# Side-chain swaps in a nanobody against a halobacterial output domain protein

The target is a halobacterial output domain-containing protein from Natrialbaceae.

Target sequence: MSSTDDSMDSADSQDGTVVTTFDPTGTERASEAIVTAVAAVHDTDRKSLGPLYDAVDPDALNALVAHAHRVADAATHELWFVYEGLDIGVRTDGEIHVRDSSTQAK

Starting nanobody (VHH): DVQLVESGGGVVQPGGSLRLSCVASGYTYSFLWTGWYRQAPGKEREKVAHITVGGSTEYADSAKGRFTISRDESKNTVYLQMNSLRPEDTAAYYCRARARGTGEKYWGQGTLVTVSS

In silico complex, binder last:
């Protein structure tokens, strides 16, 4: 319940993590929300990013989120993958975590 | 204590080339991103070129085809190669980067580029 449209900025980061949300029952798909969030972290246009498909199948991701809401599950599921050099966590409740790793990925 | 130091600015004739460098100290990891900005007298500071830790790049329309941003991880240095310079490229050029971990953003002090005949 928020009365403001304030977007979270880098001041809310913990360990370089940016947390944003999307409405998992709305028109914006998780895959779209991820690309938007990563573009914001990188301070770049979405068009400049590599395709999400190289990191995760966007249709499968979107289907997972949609399924979680059909079963009215109280449990929250998370999926983690690397995209654009960032660790991306997608929660089926609509949270997106964009985390930088303190160690280089090998 | 993170610091960004730009170098490579100077005076050059139209059509000439310069390579700017942005060297980071006090920081041992790759930045999440590094960008080059410029500010001409009386104008707003504008992004010119940008590179992410993932290697994706972005350029202002005024820079496309003439400027190239690149990174040398071994030297913790980001470059801006500027070719076919024009008088309207005259500006102070600033490096900006976002650190991993905290997500803090830093500016360099700037290096002056003057393009004149």
């Amino acid at each position: 319940m928020s009365s403001t449209d304030d977007s979270m900025d880098s001041a809310d980061s913990q360990d370089g993590t940016v947390v944003t949300t999307f409405d998992p029952t709305g028109t914006e798909r998780a895959s779209e929300a991820i690309v938007t969030a990563v573009a914001a972290v990188h301070d770049t246009d979405r068009k400049s990013l590599g395709p999400l498909y190289d990191a995760v199948d966007p249709d499968a991701l979107n289907a997972l989120v949609a399924h979680a809401h059909r079963v009215a599950d109280a449990a929250t599921h998370e999926l983690w993958f690397v995209y654009e050099g960032l660790d991306i966590g997608v929660r089926t409740d609509g949270e997106i975590h964009v985390r930088d790793s303190s160690t280089q990925a090998k | 204590d993170v610091q960004l130091v730009e170098s490579g600015g100077g005076v050059v004739q139209p059509g000439g080339s310069l390579r700017l460098s942005c060297v980071a100290s006090g920081y041992t990891y790759s930045f999440l991103w590094t960008g080059w900005y410029r500010q001409a007298p009386g104008k707003e500071r504008e992004k010119v070129a940008h590179i992410t830790v993932g290697g994706s790049t972005e350029y202002a329309d005024s820079a496309k085809g003439r400027f190239t941003i690149s990174r040398d991880e071994s030297k913790n240095t980001v470059y801006l190669q500027m070719n076919s310079l024009r008088p309207e490229d005259t500006a102070a050029y600033y490096c900006r980067a976002r650190a991993r971990g905290t997500g803090e953003k830093y500016w360099g002090q700037g290096t002056l580029v003057t393009v004149s005949s």

The site spans the target's V41 to S48 stretch, E84 and G85, and a patch around G16 and D100. Binder CDR1, CDR2 and framework residues face the first stretch, CDR2 reaches the second, and CDR3 meets the patch. Numbering is sequential along each chain. Every structure and change in binding here is computed, not measured. Each mutant is compared with the template, the best design so far.

## 1. R100->F

In CDR3, R100 rests against target D100 and hydrogen-bonds to the target's S101 backbone. The mutant's predicted binding is far weaker than the template's. No reliable pose emerges, but phenylalanine's lack of charge and hydrogen bonding may suit this acidic patch poorly.

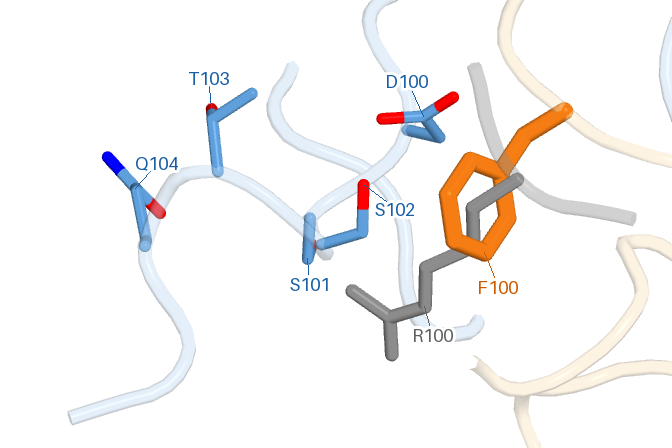
R100->F near target D100 and S101, with the old side chain gray, the new one orange and target residues blue. These views use one predicted model apiece and draw its polar contacts as dashes; the text counts only contacts that most of the models share.

## 2. L32->I

In CDR1, L32 hydrogen-bonds through its backbone to target H42. The predicted effect on binding is favorable, and the mutant becomes the template. Isoleucine lies against target L86 and D100, suggesting that branching nearer the backbone fits this surface better.

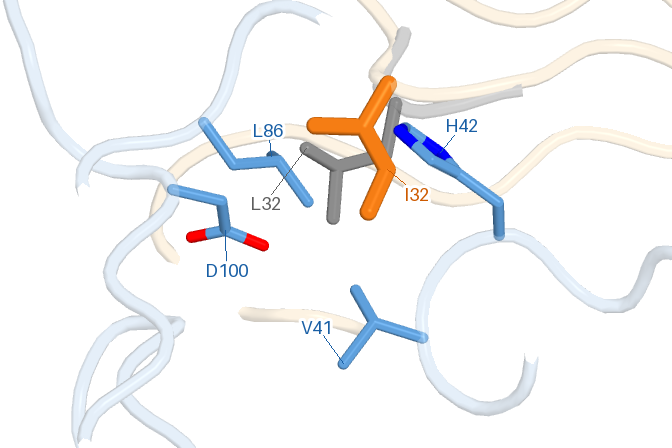
L32->I with target H42, L86 and D100.

## 3. I32->T/G54->A

Binder I32 contacts target L86 and D100, while G54 in CDR2 grazes target E84 and G85. The pair boosts predicted affinity and is carried forward. Threonine hydrogen-bonds to target D100 and alanine meets target E84, although binder R98 loses its bond to the target's V41 backbone. Either the new hydroxyl or the added methyl could explain the gain.

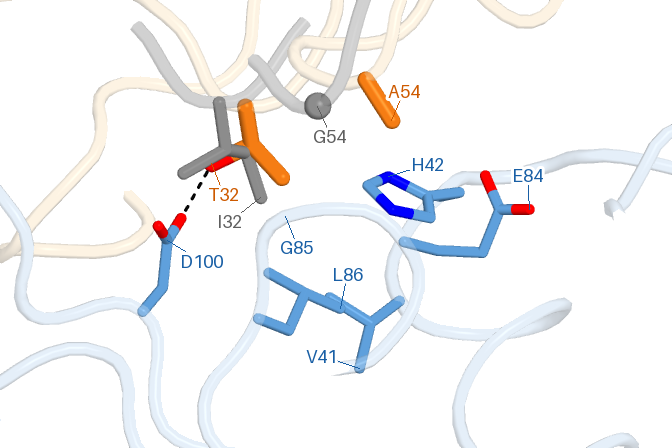
I32->T/G54->A with target E84, G85, L86 and D100.

## 4. T52->I/S56->R/G101->D

In CDR2, T52 touches target H42, and S56 hydrogen-bonds to target E84 and the S48 backbone. In CDR3, G101 pairs backbone to backbone with target G16 and D100. The modelled complex is likely tighter, and all three swaps enter the template.

Isoleucine stays on target H42. Arginine extends along target L49 and G50 and forms a salt bridge with E84. Aspartate keeps the backbone pairing and adds hydrogen bonds to target S102, which binder Y29 now also touches. The new polar links plausibly help, but no single swap can be credited.

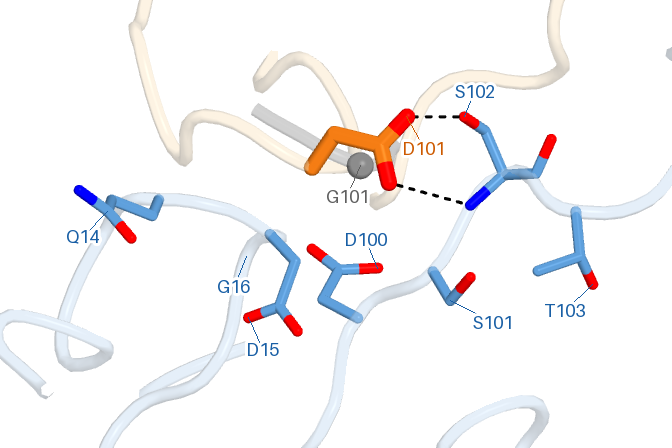
G101->D with target G16, D100 and S102.

## 5. R100->Y

Binder R100 now forms a salt bridge with target D100, lies along S101 and S102, and bonds to the target's G85 backbone. Predicted binding is weaker with tyrosine, so arginine stays. Tyrosine hydrogen-bonds to the target's G85 and S101 backbones, but the salt bridge disappears, as does binder D101's pairing with target D100. As with phenylalanine, the missing charge is a likely cause.

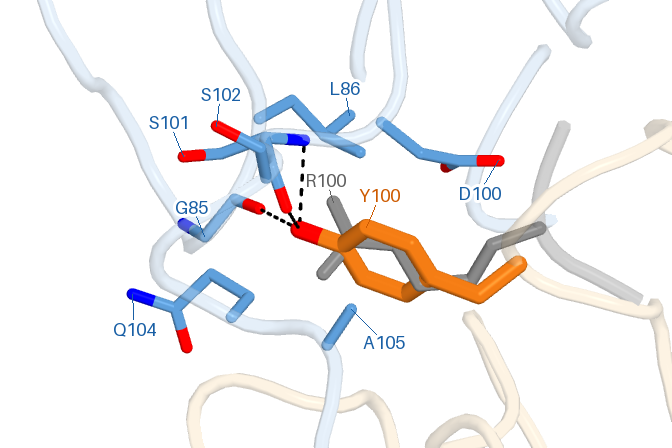
R100->Y with target G85, D100, S101 and Q104.

## 6. R98->K

In CDR3, R98 forms a salt bridge with target D100. The computed effect on binding is neutral, and the template is unchanged. Lysine instead bonds to the target's V41 backbone, while binder W33 loses its bond there. The gains and losses may roughly cancel.

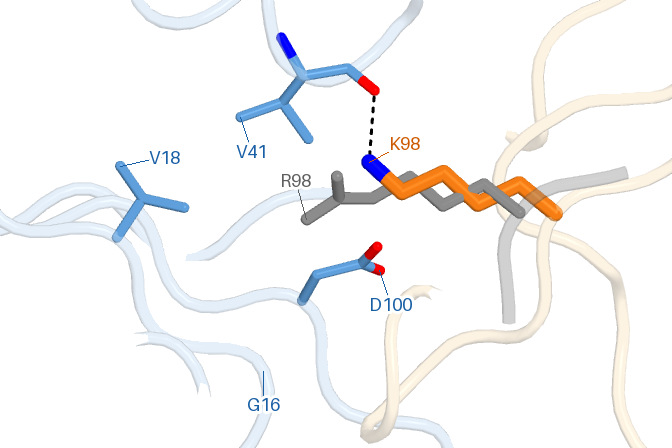
R98->K with target V41 and D100.

## 7. R56->Y

Binder R56 lies along target L49 and G50 and pairs with the charge of E84. The swap severely compromises predicted affinity and is dropped. Tyrosine still touches target G50 and E84, but lacks the polar link to E84 that both serine and arginine make, which may explain the loss.

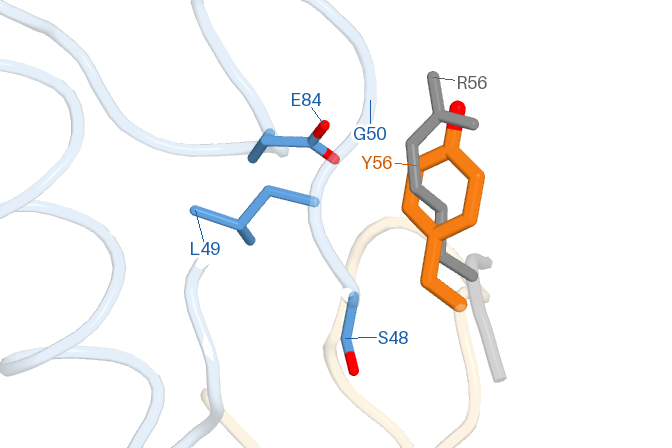
R56->Y with target L49, G50 and E84.

## 8. T32->H/D101->E

Binder T32 hydrogen-bonds to target D100, and binder D101 to target G16, D100 and S102. The modelled complex is likely far looser, and the template stands. The mutant cannot be placed with confidence. Both new side chains are larger, and either might disrupt closely spaced hydrogen bonds.

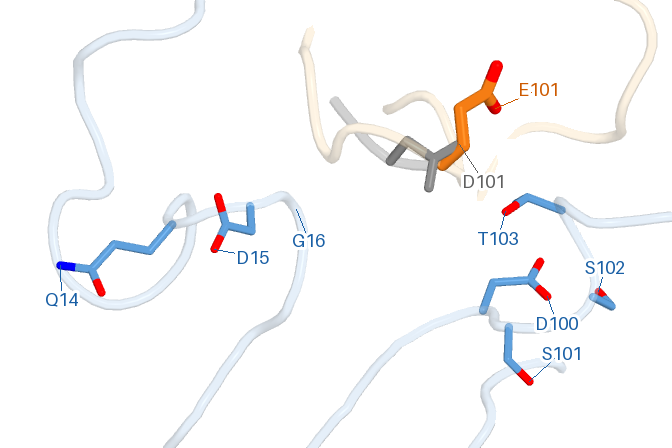
D101->E with target G16, D100 and S102.

## 9. T57->S/E58->K/G103->L

In CDR2, T57 brushes target S48, while E58 hydrogen-bonds to target T44, S48 and the D45 backbone, despite D45's like charge. Binder G103 has no stable contact. Predicted binding is far weaker, and none of the swaps is kept. With no dependable pose the cause is unclear, though losing glutamate's hydrogen bonds may outweigh any relief of repulsion.

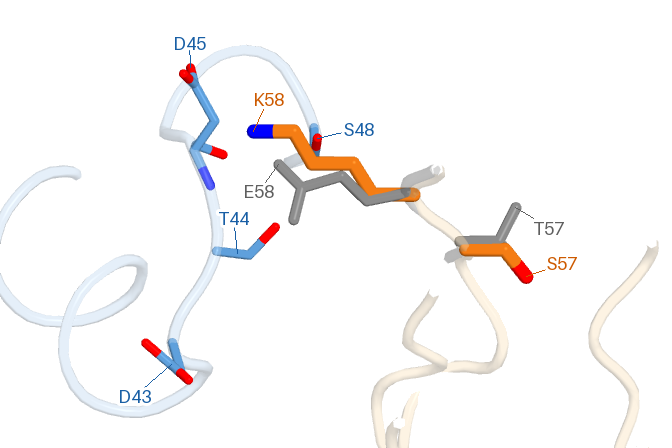
T57->S/E58->K laid onto the template's pose, with target T44, D45 and S48.

## 10. H50->Y

In CDR2, H50 sits against target D43 and hydrogen-bonds to the H42 and D43 backbones. The predicted effect is strongly detrimental, so histidine stays. Tyrosine only skims these residues, and framework K47 loses its salt bridge to target D43. The larger ring probably cannot reproduce histidine's bonding geometry.

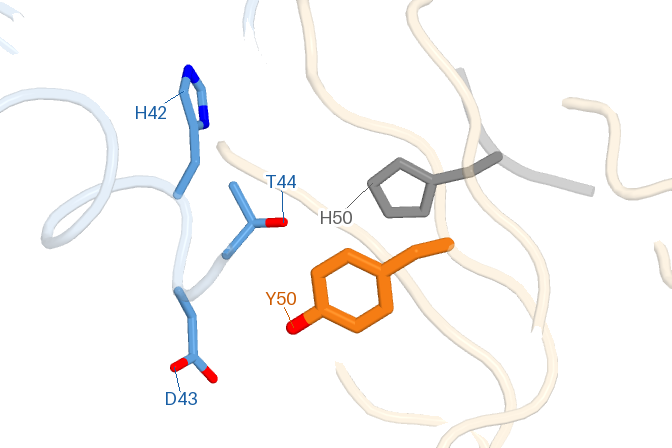
H50->Y with target H42, D43 and T44.

## 11. R56->S/E58->Y/D101->S

Binder R56 pairs with target E84, binder E58 bonds to target T44, D45 and S48, and binder D101 to target G16, D100 and S102. The combination sharply lowers predicted affinity and is discarded. No trustworthy pose results. Removing three charged side chains may strip polar links across the site, but their shares cannot be separated.

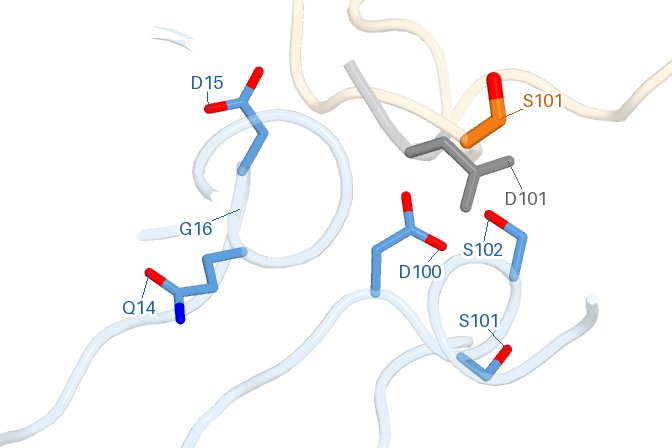
D101->S with target G16, D100 and S102.

## 12. I52->M

Binder I52 rests on target H42. The modelled complex is likely no tighter or looser, and isoleucine is retained. Methionine keeps that contact and reaches target T44, but binder H50 loses contacts with target D43, and binder E58 no longer presses on T44. The extra reach appears to come at its neighbors' expense.

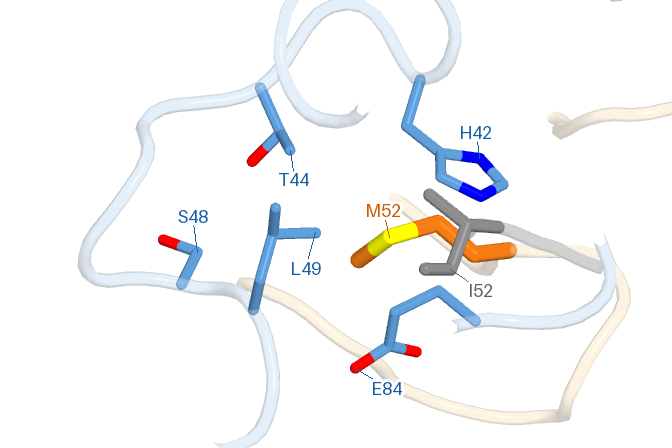
I52->M with target H42 and T44.

## 13. H50->A/T102->H

Binder H50 bonds to the target's H42 and D43 backbones, while T102 in CDR3 lightly touches target S13, Q14 and G16. Predicted binding is far weaker, and the template stands. Alanine makes no lasting contact, and the new histidine remains peripheral. Given the tyrosine result, losing H50 is the likelier cause, though it is not isolated here.

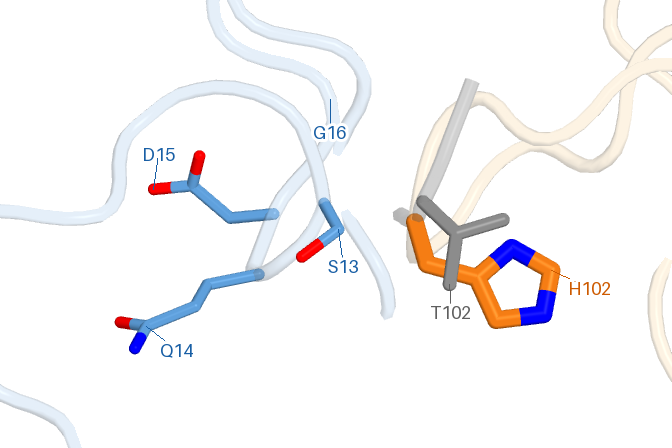
T102->H with target S13, Q14, D15 and G16.

## 14. Y29->F/T57->K

In CDR1, Y29 lies against target S102, Q104 and A105, while binder T57 grazes target S48. The computed effect on binding is detrimental, and neither swap is kept. Neither new residue holds a steady contact, and binder H50 and E58 lose hydrogen bonds to the target backbone. Tyrosine's hydroxyl may help seat its ring, or lysine may disturb CDR2.

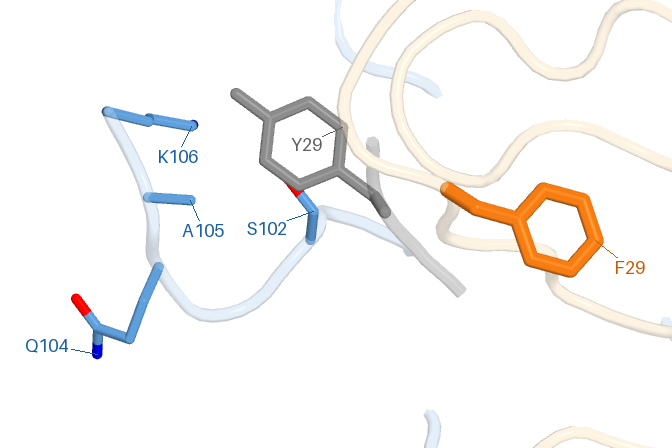
Y29->F with target S102, Q104 and A105.

## 15. Y29->F/I52->T

Binder Y29 contacts target S102, Q104 and A105, and binder I52 contacts target H42. The pair greatly compromises predicted affinity and is dropped. Phenylalanine again disengages. Threonine still touches target H42, but binder R56 and E58 lose packing along target S48 to G50. The steeper loss hints that a larger nonpolar residue at 52 supports CDR2, although neither swap is tested alone.

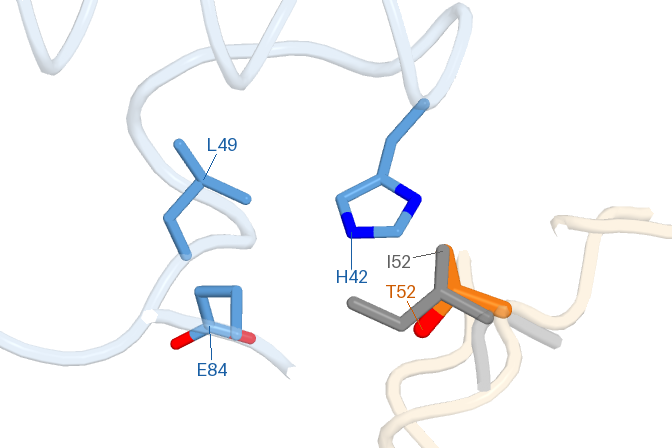
I52->T with target H42, L49 and E84.

## 16. S30->K/A54->D

In CDR1, S30 has no consistent contact, while binder A54 sits against target E84. The modelled complex is likely far looser, and the template is retained. The pose is uncertain. Repulsion between aspartate and target E84 is plausible, but a cost from lysine cannot be excluded.

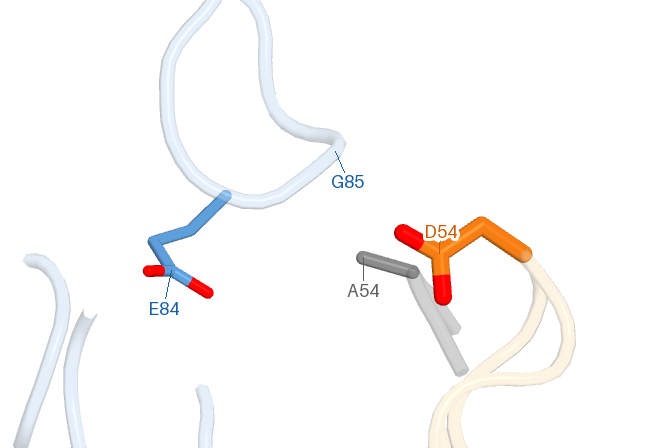
A54->D with target E84 and G85.

## The final design

Mutant 4 is the best overall, with a confidently modelled interface and far stronger predicted binding than the starting nanobody. It carries L32->T/T52->I/G54->A/S56->R/G101->D.

Final sequence: DVQLVESGGGVVQPGGSLRLSCVASGYTYSFTWTGWYRQAPGKEREKVAHIIVAGRTEYADSAKGRFTISRDESKNTVYLQMNSLRPEDTAAYYCRARARDTGEKYWGQGTLVTVSS

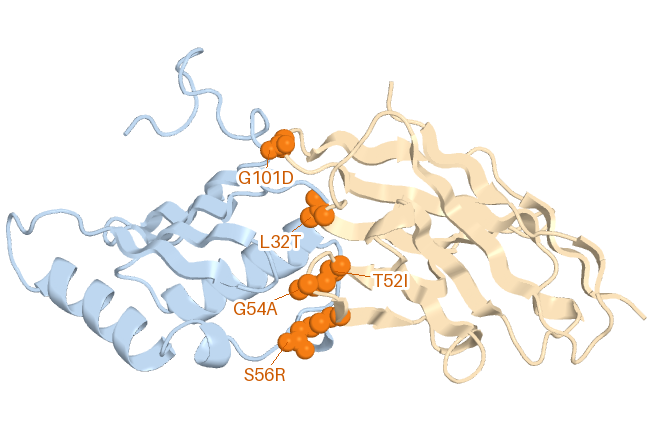
The final complex, with the target pale blue, the binder pale orange and side chains that differ from the start as orange spheres.

## What this target wants from a binder

The predictions favor positive charges facing the target's carboxylates: binder R56 at target E84, binder R100 at target D100, and the unvaried binder K47 at target D43. Position 98 accepts arginine or lysine. Around target H42, they favor binder H50 for backbone hydrogen bonds and isoleucine or methionine at 52, alongside the unvaried W33.

On evidence from combined swaps, the predictions also favor a small hydrogen-bonding threonine at binder position 32, alanine at 54, tyrosine at 29, and the carboxylates of E58 and D101 facing target hydroxyl and backbone groups. They disfavor the aromatic replacements tried at 50, 56 and 100 and, less certainly, negative charge at 54 or extra bulk at 32 and 101.